The target is a DUF2283 domain-containing protein from a Chloroflexota bacterium: MMLIEYDPEADALYIRLTKDESGHGEVSHTRELDEQRRVDIGEADEVIGVEILWASQGFTLAGLPQRREIGEALNSLGTFASVS

The starting binder is a nanobody (VHH): QVQLVESGGGLVQAGGSLRLSCAASGRTDSSKAMGWFRQAQGKEREFVATIRWSVGNTYYTNSVKGRFTISRDDATNTVYLQMNSLKPEDTAIYYCAAARKEVRSDDYLGDKVTYWGQGTQVTVSS

Here is the predicted structure of the unmutated complex.
């Protein structure tokens, strides 16, 4: 189950990968994948969510968990044209 | 604008519990996160906990992990802080805060807070 939030003022996309798991969305730490992509990680090393900066300028899903599901969810929204 | 109304502070013995509430009113759709800061006498205001409203992620400062729980009620635009296993060092004025921007574990709410509550005193006796 996936929630997607876009903040147009910050041009930041947040993708929540899990809603009702152990930890209930408590973030233990955040890891930068690169300058554009940050991953919130729970106590059990599970990926809780992903933040994409400058999302309107295009971004990649490479290296993200649930990559296919994220891509399908973003395509159904029709908002982000430059997703790879 | 957003108004934040806090309640639930008081005096409690060490090991006890308190539940703080913060009701937000006004144009709450512009806030991206709500949370709690605290300020002990003679110290700087420090981050305690925050919750991202739409996606539900929670973030805590290390000293309260496992003891405090932040939660929300969408119907009433209220955020709660359940404080268990209280210690004398938790004594502080607790401030409700709301921010327009995303708050992450590596960002403190302090310079991103748009609205502050008036504060509620929590005193933990030894």
């Amino acid at each position: 189950m996936m929630l997607i939030e876009y903040d147009p003022e910050a041009d930041a996309l947040y993708i929540r990968l899990t809603k009702d798991e152990s930890g209930h969305g408590e973030v233990s730490h955040t890891r930068e994948l690169d300058e554009q992509r940050r991953v919130d990680i729970g106590e059990a090393d599970e990926v809780i969510g992903v933040e994409i900066l400058w999302a309107s300028q295009g971004f990649t899903l490479a290296g993200l968990p649930q990559r296919r599901e994220i891509g399908e969810a973003l395509n159904s929204l029709g908002t982000f044209a430059s997703v790879s | 604008q957003v108004q934040l109304v806090e309640s639930g502070g008081g005096l409690v013995q060490a090991g006890g519990s308190l539940r703080l509430s913060c009701a937000a009113s006004g144009r709450t759709d512009s806030s991206k996160a709500m949370g709690w800061f605290r300020q002990a006498q003679g110290k700087e205001r420090e981050f305690v906990a925050t919750i991202r409203w739409s996606v539900g992620n929670t973030y805590y400062t290390n000293s309260v992990k496992g003891r405090f729980t932040i939660s929300r009620d969408d119907a009433t635009n209220t955020v709660y802080l359940q404080m268990n296993s209280l210690k004398p060092e938790d004594t502080a004025i607790y401030y409700c805060a709301a921010a327009r921007k995303e708050v992450r574990s590596d960002d403190y709410l302090g310079d991103k807070v748009t609205y502050w509550g008036q504060g509620t005193q929590v005193t933990v006796s030894s």

The site is a set of β-strands and adjoining loops, where charged target residues such as Glu5, Arg16, Asp40 and Glu51 lie among Tyr14, Val27 and Ile48. The binder meets it mainly through CDR2 and CDR3. Residues are numbered sequentially along each chain, not by an antibody scheme.

All structures and binding effects here come from evaluating computer-modelled interfaces, not from measurement. Each trial is compared with the parent sequence, the best design up to that point.

## Trial 1: R104I

Applied to this binder, R104I is predicted to be detrimental to binding. In CDR3, Arg104 forms a salt bridge with target Glu51 and lies against target Arg38 despite their like charges. The variant cannot be docked reliably, suggesting that the bridge is worth more than relief from that repulsion.

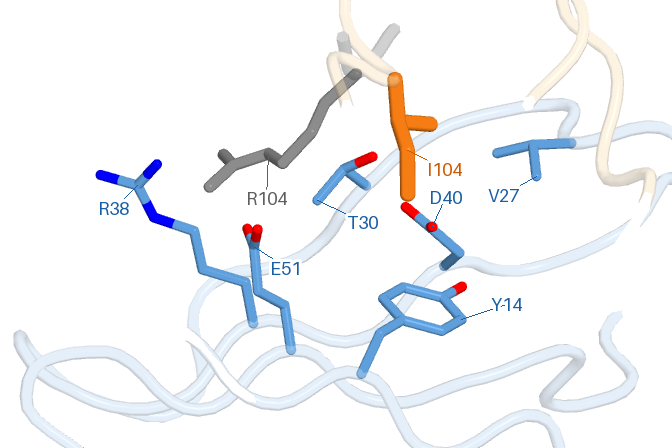
R104I overlaid on the parent pose near target Arg38 and Glu51, with the old side chain gray, the new one orange and target residues blue. Throughout, dashed lines are the polar contacts of just the one model drawn; only those that persist from model to model count as bonds in the text.

## Trial 2: Y59P and E102L

The Y59P/E102L variant may well bind less tightly than the parent sequence, by prediction. Tyr59 in CDR2 rests on target Val27 and hydrogen-bonds to Asp40, while Glu102 in CDR3 sits near the like-charged target Asp7. Proline lacks tyrosine's reach and hydroxyl, but no dependable pose emerges and the two effects cannot be separated.

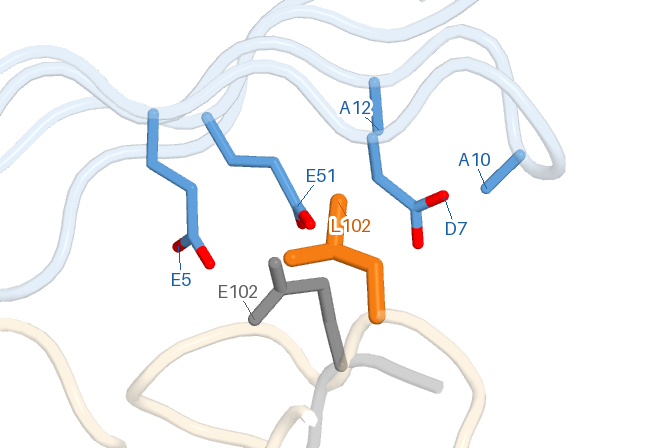
E102L overlaid on the parent pose, with target Glu5, Asp7 and Glu51.

## Trial 3: E102M

E102M leaves predicted binding about unchanged. Methionine removes the charge beside target Asp7, lies across Glu5, Asp7, Ala12 and Tyr14, and makes a backbone hydrogen bond to Asp7. These contacts look favorable yet bring no clear gain, so the substitution is set aside.

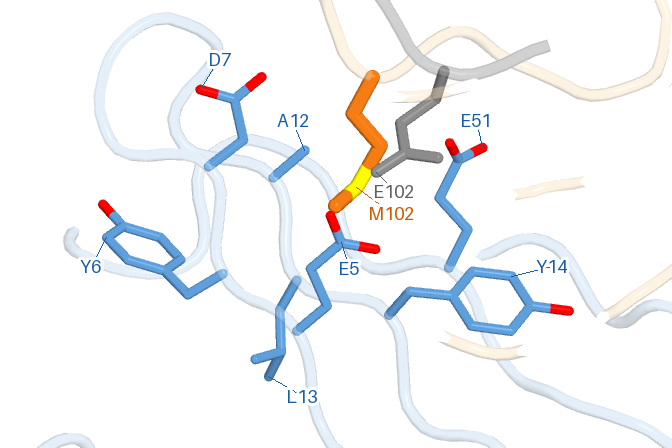
E102M with target Glu5, Asp7, Ala12 and Tyr14.

## Trial 4: R104T and S105K

What R104T with S105K produces is weaker predicted binding. In the parent, Arg104 pairs with target Glu51 and Ser105 hydrogen-bonds to target Thr30; the variant has no trustworthy pose. Threonine cannot form the salt bridge, and lysine adds positive charge near target Arg38. Either could be responsible.

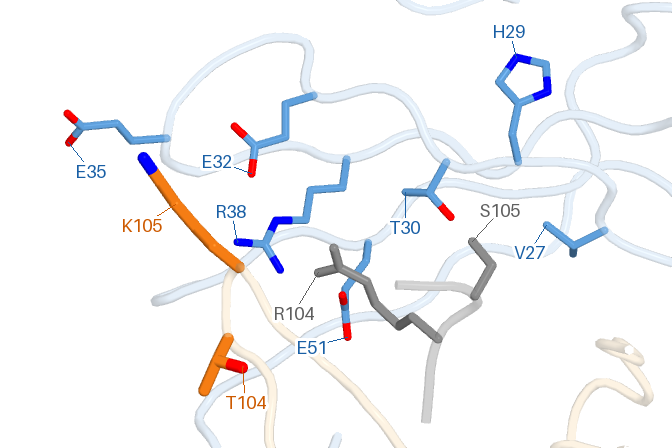
R104T and S105K overlaid on the parent pose, with target Thr30, Arg38 and Glu51.

## Trial 5: R100T

R100T is predicted to be neutral for binding. Arg100 in CDR3 only grazes target Glu9, and threonine makes no lasting contact, although binder Glu102 now meets target Ala10. The position appears peripheral, and the parent sequence stays.

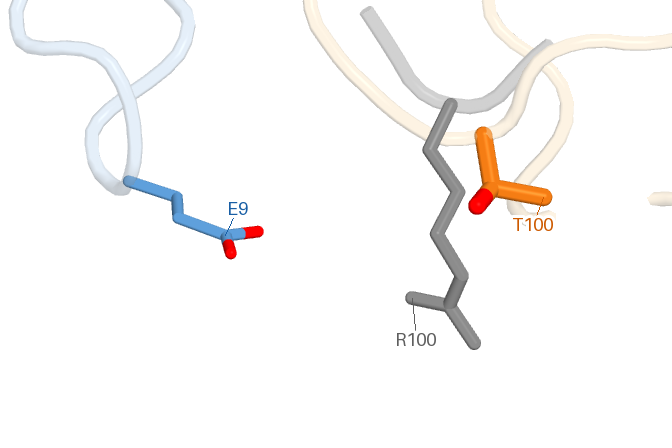
R100T beside target Glu9.

## Trial 6: R52P and T58E

The R52P/T58E variant is expected to bind less tightly than the parent sequence. In CDR2, Arg52 bridges to target Glu5 and leans on Tyr14, while the Thr58 backbone hydrogen-bonds to the backbone of target Gly25 and Val27. The variant finds no reliable pose. Proline forfeits the salt bridge and glutamate brings negative charge toward target Glu26, but neither is tested alone.

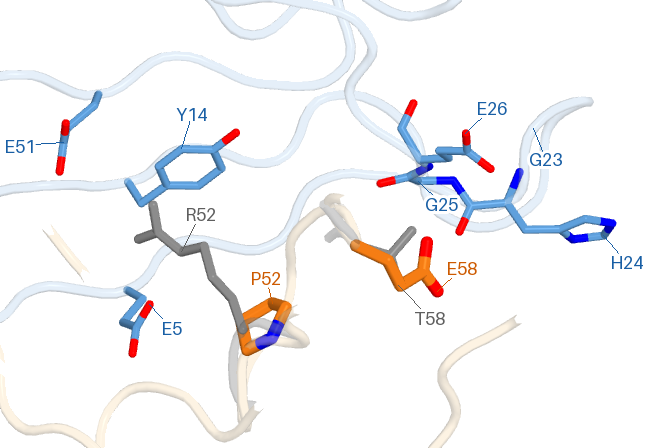
R52P and T58E overlaid on the parent pose, with target Glu5, Tyr14, Gly25 and Glu26.

## Trial 7: N57D

N57D weakens predicted binding. Asn57 in CDR2 hydrogen-bonds to target Tyr14 and Arg16 and touches Tyr14 and Val27. Aspartate might seem a good partner for Arg16, but the complex cannot be modelled with confidence. A charge is probably costly in this partly nonpolar spot, which also lies near target Asp40.

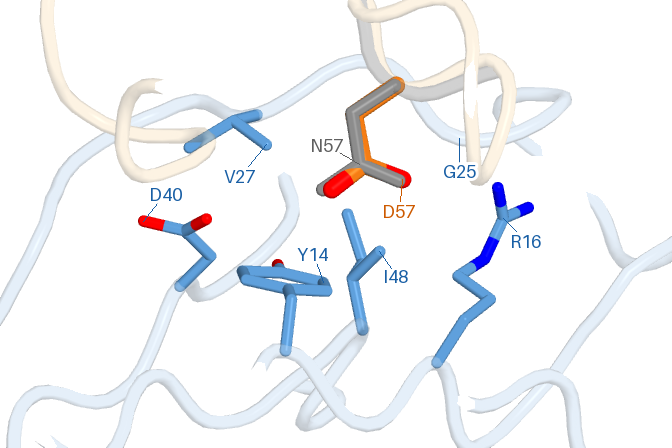
N57D overlaid on the parent pose, with target Tyr14, Arg16, Val27 and Asp40.

## Trial 8: N57V

What N57V produces is much tighter predicted binding. Valine gives up asparagine's hydrogen bonds and nestles against target Tyr14, Arg16 and Ile48. Nearby, binder Val55 gains contact with target Leu3, and Thr58 adds a hydrogen bond to the Gly25 backbone. The spot apparently rewards a compact nonpolar group more than polar bonding. N57V enters the parent sequence.

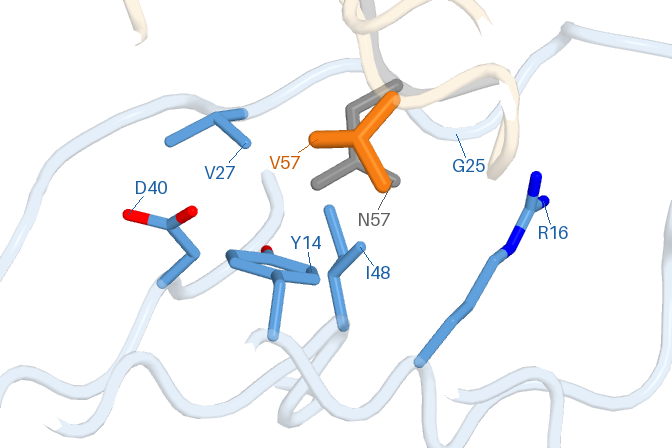
N57V among target Tyr14, Arg16 and Ile48.

## Trial 9: V57P

V57P is predicted to be highly detrimental to binding. Valine's fit against target Tyr14, Arg16 and Ile48 gives way to an uncertain pose. Proline is also small and nonpolar, but its ring constrains the backbone and may disturb the hydrogen bonds of neighboring Thr58.

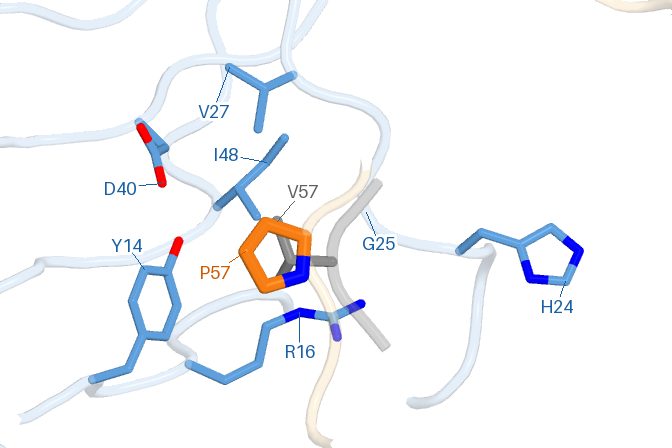
V57P with target Tyr14, Arg16 and Ile48.

## Trial 10: R52H and T58H

The R52H/T58H variant is expected to bind far less tightly than the parent sequence. Arg52 here bridges to both target Glu5 and Glu51, and Thr58 holds the target loop at Gly25 and Val27. The variant has no dependable pose. Histidine is shorter than arginine, mostly uncharged and bulkier than threonine, so either change could matter.

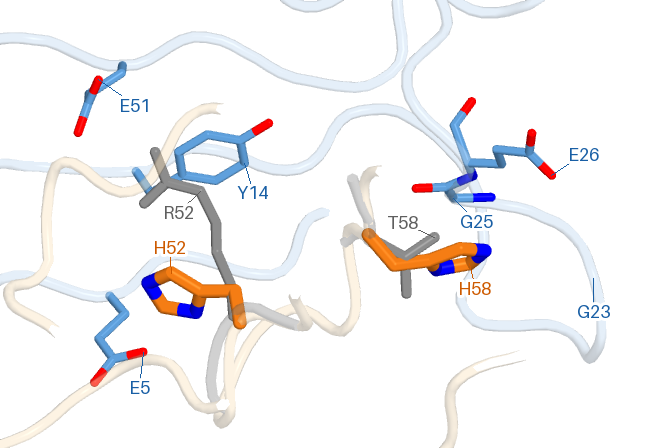
R52H and T58H with target Glu5, Gly25 and Glu51.

## Trial 11: Y59R and R100Y

Y59R with R100Y leaves predicted binding about the same. Arg59 keeps tyrosine's contact with target Val27, turns the hydrogen bond with Asp40 into a salt bridge and bonds to Thr30. Tyr100 makes no stable contact, losing the bridge that Arg100 forms with target Glu9 in this parent. Elsewhere, binder Lys32 gains a bridge to target Asp7. Gains and losses may cancel, and neither substitution is kept.

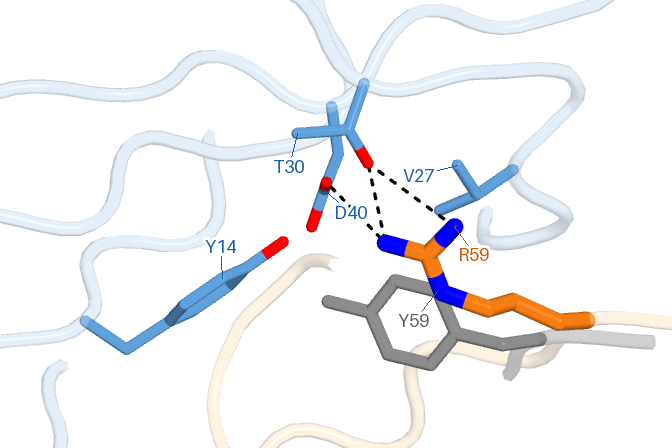
Y59R with target Val27, Thr30 and Asp40.

## Trial 12: S54F and V57N

What S54F with V57N produces is weaker predicted binding. In CDR2, Phe54 exchanges serine's hydrogen bond to target Glu5 for contact with Leu3 and Glu5. Asn57 recovers its original hydrogen bonds but loses target Ile48, and the Val55 and Thr58 gains of trial 8 disappear. The reversion could explain the decline, leaving phenylalanine's own effect unknown.

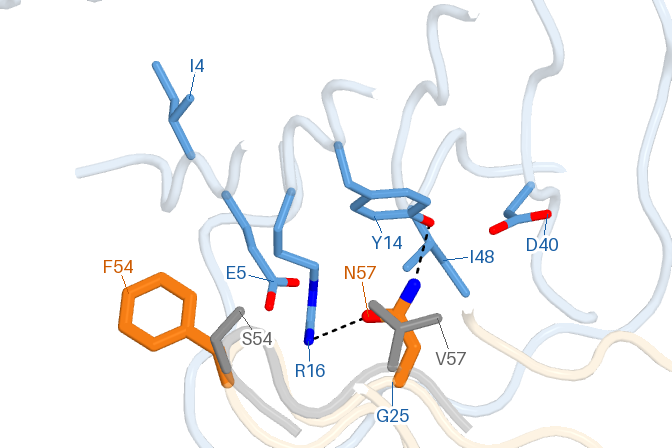
S54F and V57N with target Glu5, Tyr14, Arg16 and Ile48.

## Trial 13: S54I and E102M

Applied together, S54I and E102M are predicted to be beneficial for binding. Ile54 rests against target Glu5 without serine's hydrogen bond. Met102 only brushes target Glu51 but removes a negative charge that lies close to it in this parent, and binder Ser105 gains a hydrogen bond to target Asp40. E102M was neutral in an earlier background and S54I is never tested alone, so the credit belongs to the pair. Both are carried forward.

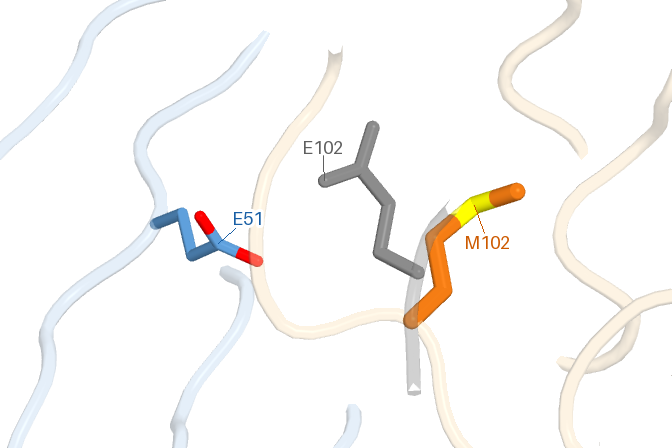
E102M beside target Glu51.

## Trial 14: G56P

The G56P variant is expected to bind far less tightly than the parent sequence. Gly56 in CDR2 merely skims target Arg16 and Gly25. Proline touches target His24 and makes backbone hydrogen bonds to Arg16 and Gly25, while binder Val55 loses its own to Arg16. The contacts alone do not explain so large a loss; the turn may need glycine's backbone freedom.

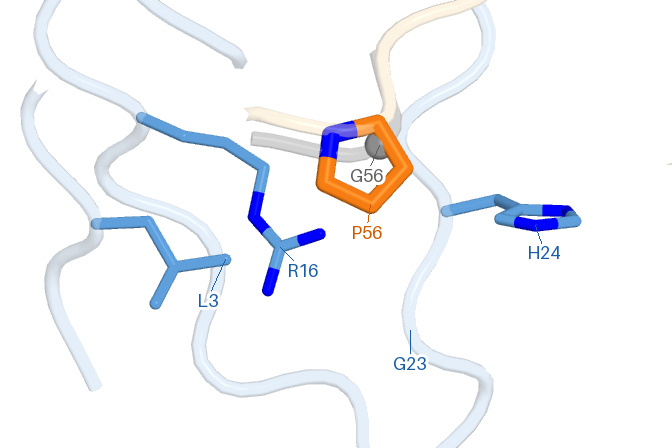
G56P with target Arg16 and His24.

## Trial 15: R52Y and Y59F

R52Y with Y59F greatly weakens predicted binding, and the pose becomes uncertain. Tyr52 cannot replace arginine's salt bridge to target Glu51, and Phe59 lacks the hydroxyl that bonds to target Asp40. Both remove a partner for an acidic group, though their shares of the loss are unknown.

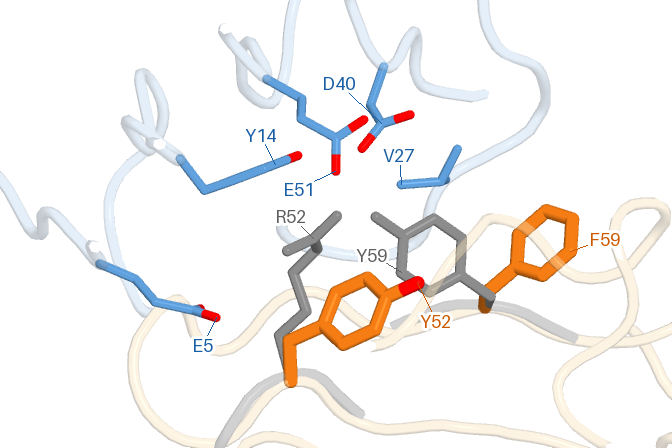
R52Y and Y59F overlaid on the parent pose, with target Tyr14, Asp40 and Glu51.

## Trial 16: D106G

What D106G produces is tighter predicted binding. Asp106 in CDR3 has no persistent contact, whereas the Gly106 backbone hydrogen-bonds to target Thr30. Binder Arg104 also settles against target Glu51 and Leu53, regaining its salt bridge to Glu51. Added flexibility or the loss of a negative charge probably lets the loop seat better. D106G joins the parent sequence.

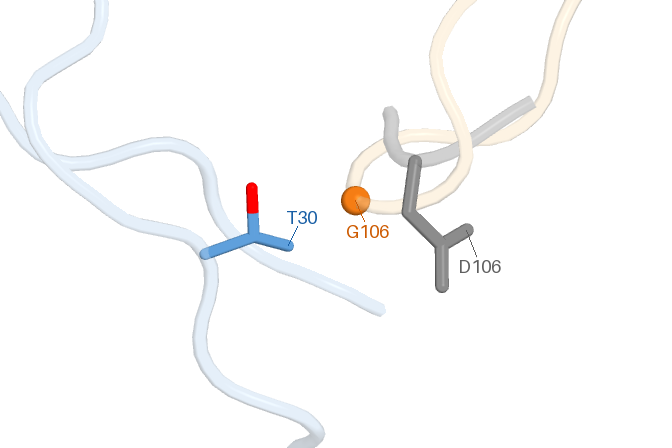
D106G beside target Thr30.

## Trial 17: V57S

V57S is predicted to be strongly detrimental to binding. Where valine fits closely against target Tyr14, Arg16 and Ile48, serine makes only glancing contact. It seems too small and polar to fill the space.

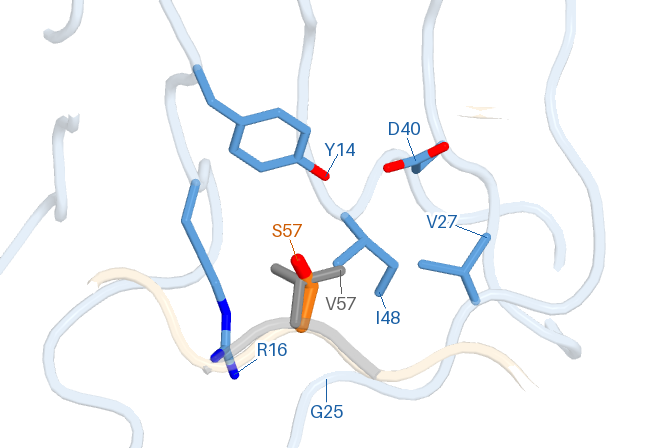
V57S with target Tyr14, Arg16 and Ile48.

## Trial 18: R52L

Taken alone, the R52L variant is expected to bind far less tightly than the parent sequence. Leucine keeps the contact with target Tyr14 but loses the salt bridge to Glu51. In CDR3, Arg104 gains a bridge to target Asp40 but leaves Leu53, and Ser105 loses its hold on Arg38. Nonpolar contact apparently cannot replace the charge.

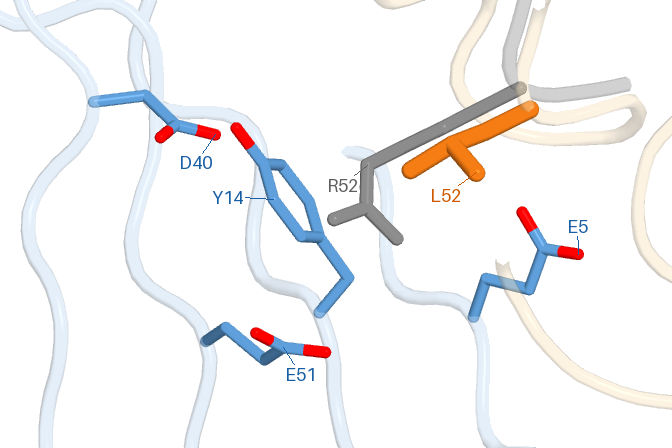
R52L with target Tyr14, Asp40 and Glu51.

## Trial 19: R52K

R52K weakens predicted binding, though less severely than R52L. Lysine retains the positive charge and the contact with target Tyr14, yet forms no bridge to Glu51. Charge seems to help, but arginine's longer reach and branched tip probably matter too. Arg52 stays.

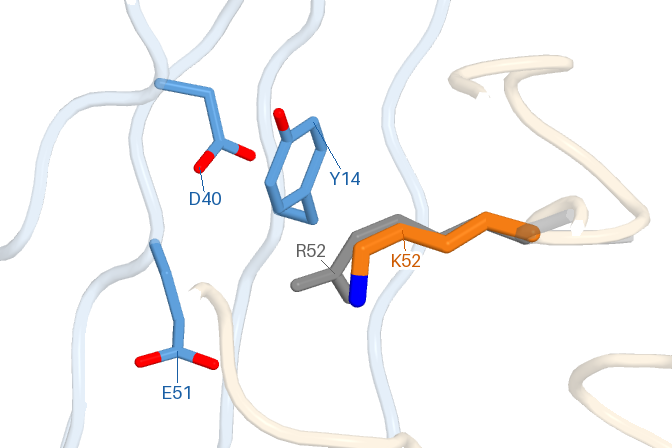
R52K with target Tyr14, Asp40 and Glu51.

## What the target favors

The best design, from trial 16, carries S54I, N57V, E102M and D106G. It has a confidently modelled interface and is predicted to bind far better than the starting nanobody.

Its sequence is: QVQLVESGGGLVQAGGSLRLSCAASGRTDSSKAMGWFRQAQGKEREFVATIRWIVGVTYYTNSVKGRFTISRDDATNTVYLQMNSLKPEDTAIYYCAAARKMVRSGDYLGDKVTYWGQGTQVTVSS

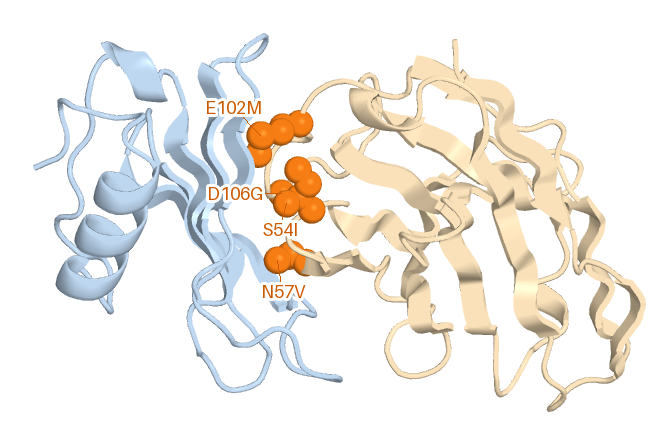
The final complex, with the target pale blue, the binder pale orange and side chains that differ from the start as orange spheres.

The predictions favor a compact, branched nonpolar side chain at binder position 57, where valine fits against target Tyr14, Arg16 and Ile48. Around it, Val55 covers target Leu3, Ile4, Tyr14 and Arg16, the Thr58 backbone pairs with the loop at Gly25 and Val27, and Tyr59 bonds to Asp40. Arginine can make a similar link from position 59.

They also favor arginine at binder positions 52 and 104, both paired with target Glu51. Glycine suits position 106, where the backbone reaches target Thr30. Isoleucine at 54 and methionine at 102 are favored as a pair, and in the final model Met102 lies across target Glu5, Asp7, Ala12 and Tyr14. Position 100 appears tolerant.

The changes to avoid, on these predictions, are proline at 56 or 57, a polar or acidic side chain at 57, and replacement of Arg52 or Arg104. Even lysine at 52 falls short.